Researcher: The target is a cupin type-2 domain-containing protein from Bacillota: MVSTEKNELGLLFQGPNFVVVKKGGKAGEKVENHNHPEANVVFTVVKGKVDVQLNQEEQHVLTPGTVLHFNGDNFIQATLVEDSEFIVTLVHKPE

The starting nanobody is: QVQLQESGGGLVQAGGSLRLSCTTSGRTFDIDIMSWFRQAPGEEREFVGAIRWFGGKTDYADSVKGRFTISRDNAKNTFYLQMNSLKTEDTAVYYCAADLFGIRAKNDDYDYWGQGTQVTVSS

Modeller: All structures and outcomes here are computed rather than measured, so real binding may differ.

Researcher: Numbering each chain sequentially, predict how R to L at position 52 and D to G at position 111 affect complex formation.

Modeller: It is predicted to be strongly disfavoured, leaving no reliable pose. The binder's R52 and D111 form salt bridges with target E32 and K23, which neither replacement can make. The start remains the parent sequence.

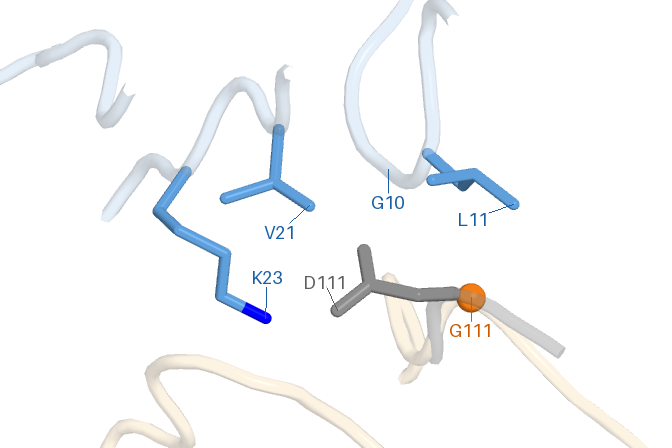
D to G at position 111 near target L11 and K23, with the old side chain gray, the new orange and target residues blue. The close-ups each come from a single predicted structure, whose polar contacts are dashed; the description keeps to bonds found in a majority of the models.

Researcher: Are D to N at position 99, I to V at position 103 and N to R at position 107 an improvement or a regression?

Modeller: A large predicted regression, with no dependable pose. Neutralising the binder's D99 removes another salt bridge to target K23, a possible cause.

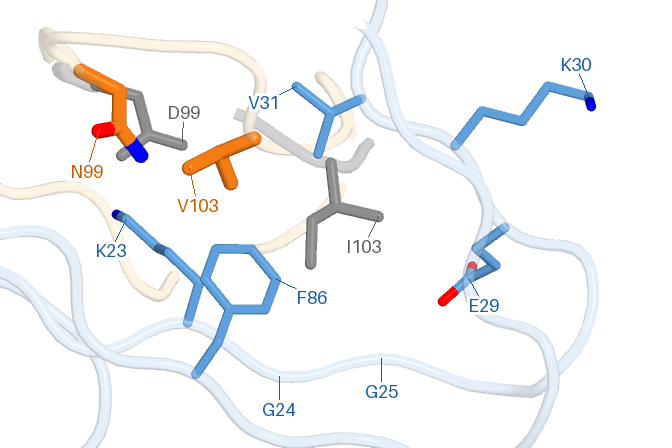
I to V at position 103 and D to N at position 99, overlaid on the parent pose near target K23 and F86.

Researcher: Do F to S at position 29, I to V at position 103 and N to R at position 107 make a better or worse binder?

Modeller: A better one is predicted, and it becomes the parent sequence. Serine adds a hydrogen bond to target E38, valine keeps only isoleucine's contact with target F86, and arginine grazes the surface. None earns sole credit, but the shared changes implicate position 99 in the previous result.

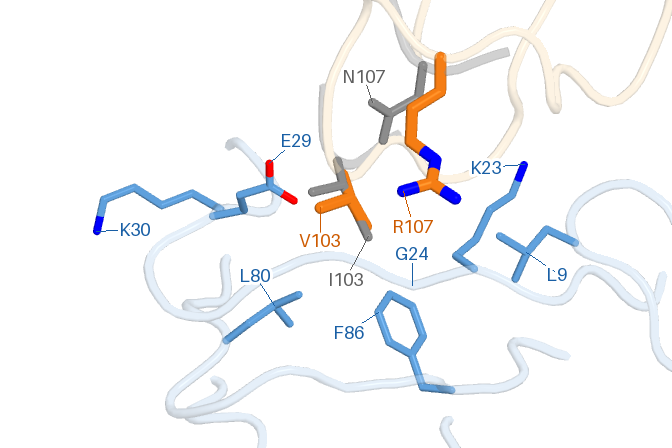
I to V at position 103 and N to R at position 107 near target L9, G24 and F86.

Researcher: What does V to Q at position 103 do to complex formation?

Modeller: It is predicted to be heavily disfavoured. The pose is uncertain, but a longer, polar side chain probably suits target F86 less than compact, hydrophobic valine.

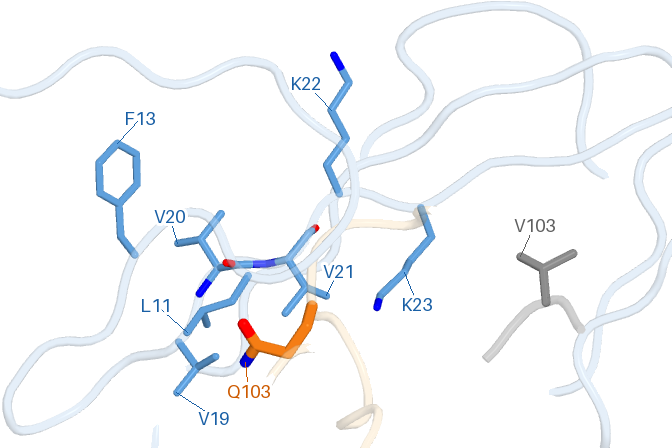
V to Q at position 103, overlaid on the parent pose with target V21 and K23.

Researcher: Is Y to R at position 112 an improvement or a regression?

Modeller: A severe predicted regression, without a trustworthy pose. Tyrosine lies against target L11 and Q14 and hydrogen-bonds to the latter; flexible, charged arginine may be unable to replace that ring.

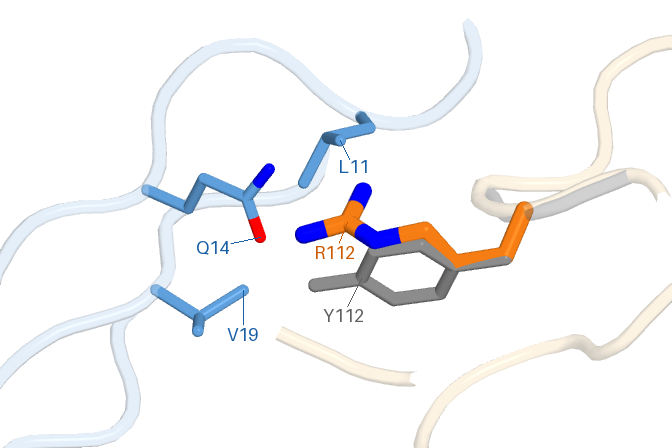
Y to R at position 112, overlaid on the parent pose near target L11 and Q14.

Researcher: Assess D to W at position 99, F to W at position 101 and R to F at position 104: better or worse?

Modeller: Far worse in prediction, with no settled pose. Salt bridges to target K23 and E29 become impossible. Tryptophan may also crowd the pocket holding the binder's F101, lined by target residues including V31, H34, H36, F43 and F86.

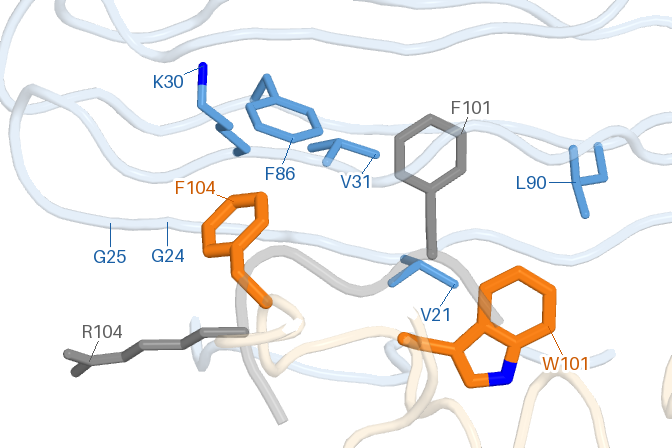
F to W at position 101 and R to F at position 104 near target V31 and F86.

Researcher: Predict the effect of L to R at position 100.

Modeller: Complex formation is expected to be strongly disfavoured, and the placement is unclear. Leucine rests on target V19 and V21, a hydrophobic patch where burying a charge is probably costly.

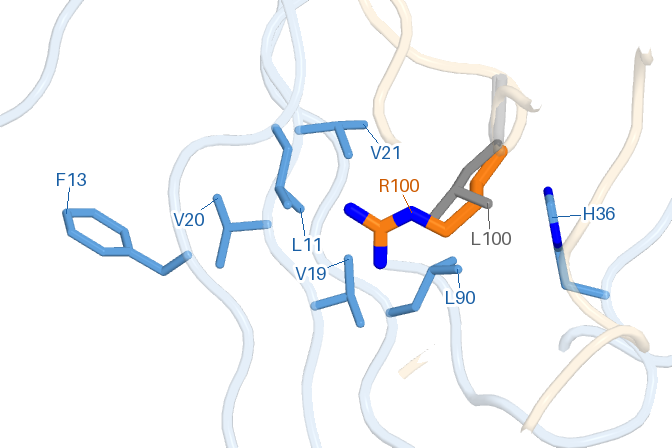
L to R at position 100, overlaid on the parent pose near target V19, V21 and H36.

Researcher: Are R to Y at position 27, D to S at position 111 and Y to F at position 112 a step forward or back?

Modeller: A predicted step back. All still touch the target, but they lose salt bridges to its E38, E95 and K23 and hydrogen bonds to its H92, L11 and Q14. New contacts from the binder's V2 and L100 apparently fail to compensate.

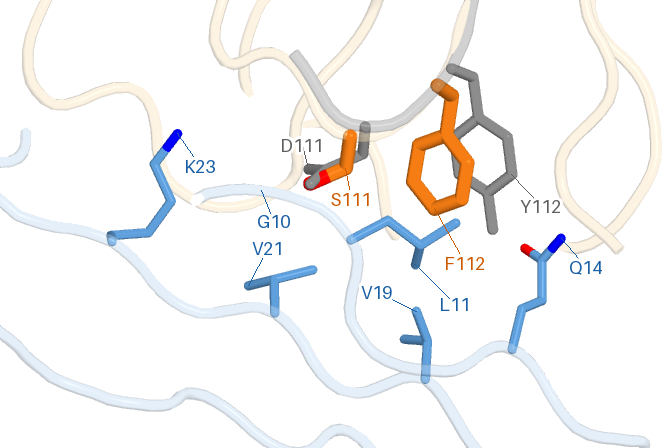
D to S at position 111 and Y to F at position 112 near target L11, Q14 and K23.

Researcher: Does V to R at position 103 make a better or worse binder?

Modeller: A much worse one is predicted, with no credible pose. As with glutamine, a long polar chain seems ill suited to valine's place against target F86.

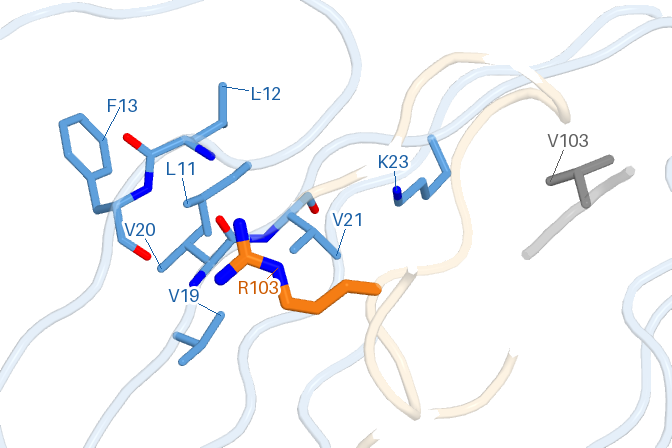
V to R at position 103, overlaid on the parent pose with target V21 and K23.

Researcher: How do F to W at position 101 and V to E at position 103 affect complex formation?

Modeller: It is predicted to be sharply disfavoured, leaving the pose unresolved. Extra bulk in the pocket, a charge beside target F86, or both could be responsible.

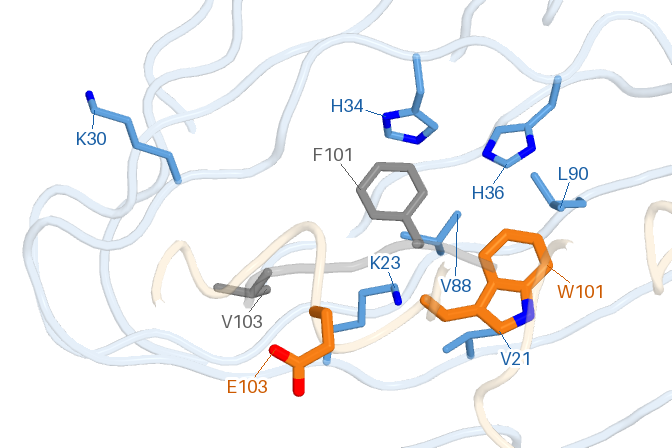
F to W at position 101 and V to E at position 103 near target H34, H36 and V88.

Researcher: Is D to S at position 111 alone an improvement or a regression?

Modeller: A large predicted regression, with no reliable placement. Aspartate hydrogen-bonds to the target's L11 backbone and pairs with its K23, so the charge probably matters. The contacts don't explain why the earlier combination containing this serine suffers less.

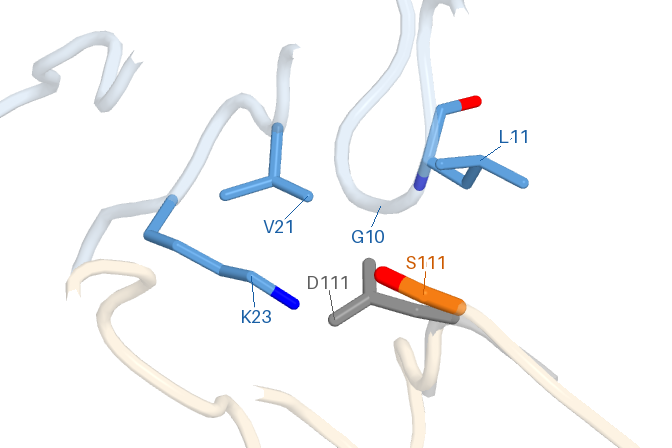
D to S at position 111, overlaid on the parent pose near target L11 and K23.

Researcher: Is the binder better or worse with F to I at position 101?

Modeller: Predicted to be worse. Isoleucine still reaches target K23, V31, H36 and V88 but loses H34, F43, I76 and F86, suggesting that it underfills the pocket despite being hydrophobic.

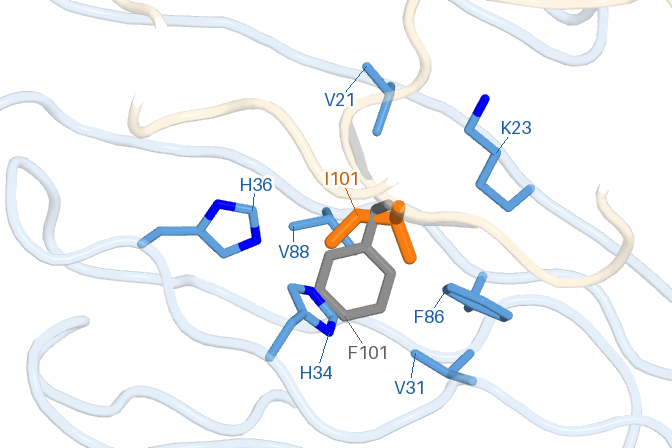
F to I at position 101 near target V31, H34, H36 and F86.

Researcher: Predict the outcome of F to S at position 101, V to Q at position 103 and D to V at position 109.

Modeller: Complex formation is computed to be strongly disfavoured, without a clear pose. The pocket-filling ring goes, as does the aspartate touching target L9, though the glutamine is already very damaging alone.

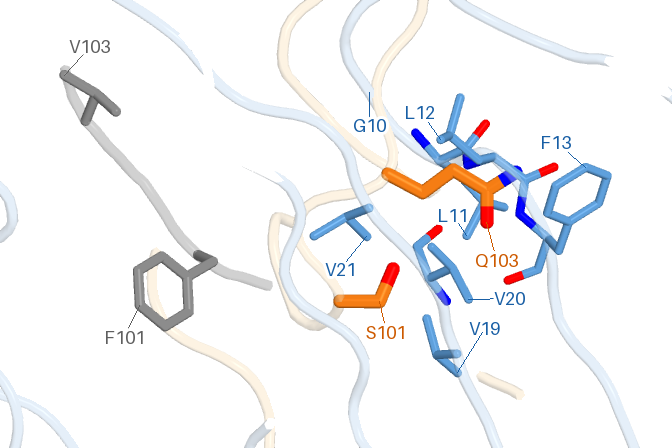
F to S at position 101 and V to Q at position 103, overlaid on the parent pose with target L11 and V21.

Researcher: Are R to N at position 27, F to L at position 101 and R to Y at position 107 a gain or a loss?

Modeller: A major predicted loss, with the pose in doubt. The binder's R107 only brushes the target, so likelier causes are losing the pocket's aromatic occupant and the salt bridges to target E38 and E95.

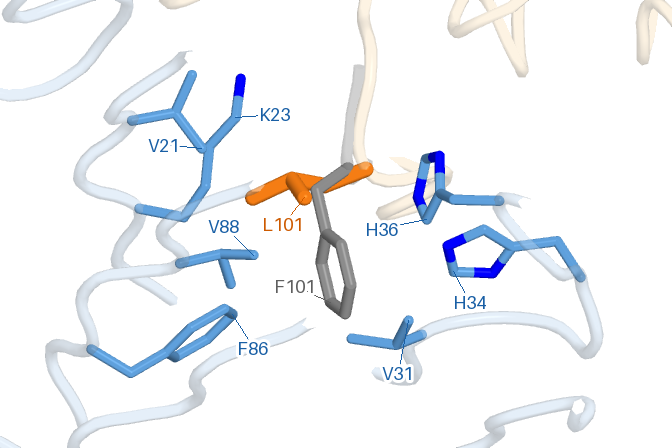
F to L at position 101 near target H34, H36 and F86.

Researcher: Do R to N at position 27 and D to E at position 111 give a better or worse binder?

Modeller: A far worse one is predicted, with no firm pose. Glutamate keeps the charge but may be too long to fit by target L11 and K23; the lost arginine salt bridges could equally be responsible.

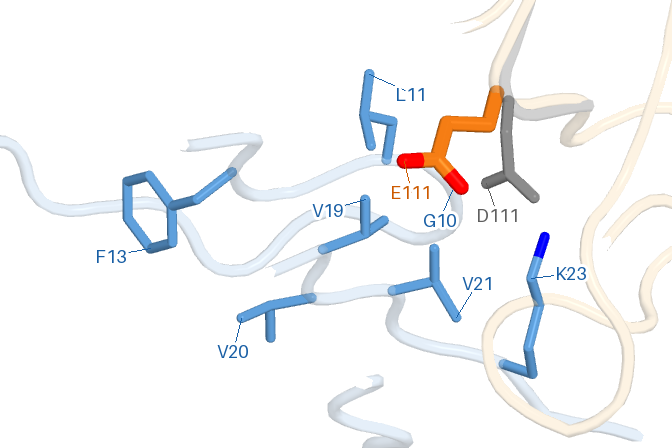
D to E at position 111, overlaid on the parent pose near target L11 and K23.

Researcher: What do R to W at position 27 and L to F at position 100 do to complex formation?

Modeller: It is predicted to be greatly disfavoured. Tryptophan keeps a hydrogen bond to target H92 but loses the salt bridges. Phenylalanine trades target V21 for L90 and loses the backbone hydrogen bond to target H36, perhaps by shifting the CDR3 loop.

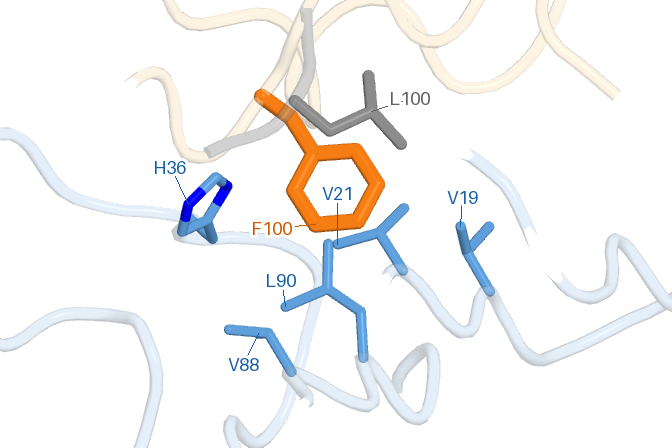
L to F at position 100 near target V19, H36 and L90.

Researcher: Is R to N at position 104 an improvement or a regression over the parent sequence, still the third design?

Modeller: A predicted improvement, and it is carried forward. A hydrogen bond to target E29 replaces arginine's packing and salt bridge there. A short, neutral amide may be easier to hold in place.

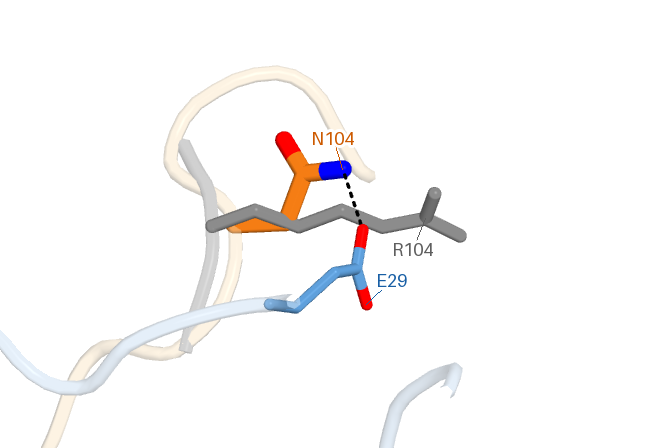
R to N at position 104 beside target E29.

Researcher: Do W to L at position 53 and R to F at position 107 make this binder better or worse?

Modeller: Better in prediction, giving a new parent sequence. Neither new residue steadily touches the target, whereas R107 in the preceding design bonds to target G24 and E29. The gain may be indirect: binder F54 now meets target H34, and binder D109 reaches target L9 and K23, although binder F101 loses contact with that lysine.

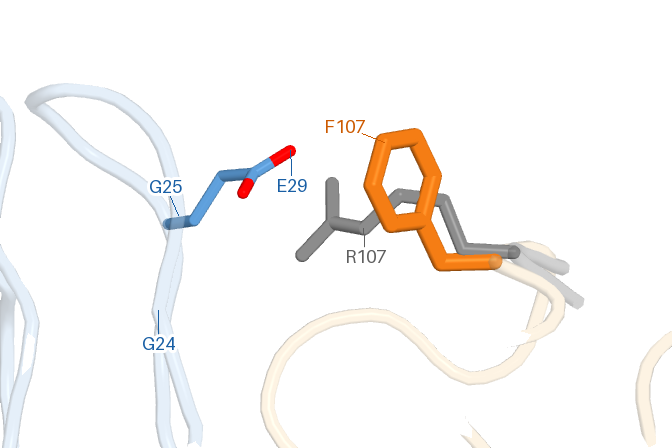
R to F at position 107 with target G24, G25 and E29.

Researcher: Predict the effect of D to Q at position 32 and F to L at position 54.

Modeller: Complex formation is expected to be about the same, so the parent sequence stays. Glutamine adds hydrogen bonds to the target's H34 and E32 backbone, while leucine keeps target F75 but loses H34. With other contacts shifting too, gains and losses may cancel.

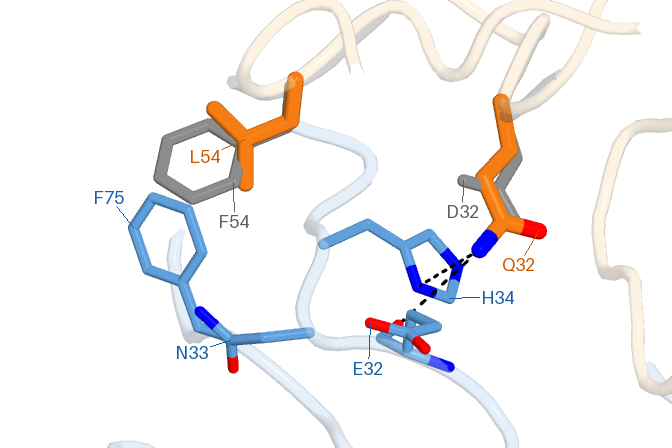
D to Q at position 32 and F to L at position 54 near target E32, H34 and F75.

Researcher: Which design is best overall?

Modeller: The one carrying S29, L53, V103, N104 and F107, predicted to bind far better than the start: QVQLQESGGGLVQAGGSLRLSCTTSGRTSDIDIMSWFRQAPGEEREFVGAIRLFGGKTDYADSVKGRFTISRDNAKNTFYLQMNSLKTEDTAVYYCAADLFGVNAKFDDYDYWGQGTQVTVSS

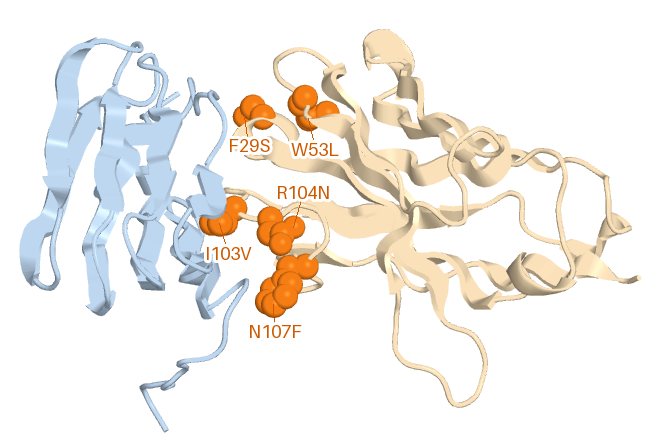
The whole final complex, with the target pale blue, the binder pale orange and side chains differing from the start as orange spheres.

Researcher: What does this target want from a binder?

Modeller: The predictions favour a hydrophobic CDR3 core: F101 filling the pocket, L100 on target V19 and compact V103 against target F86. Around it, they favour acidic D111 and probably D99 at target K23, aromatic Y112 on target L11 and Q14, and the short amide of N104 at target E29. The binder's R27 by target H92 and S29 at target E38 also look useful, though neither is changed alone. The predictions argue against resizing residue 101, putting charge at 100 or long polar chains at 103, and removing the acids facing target K23.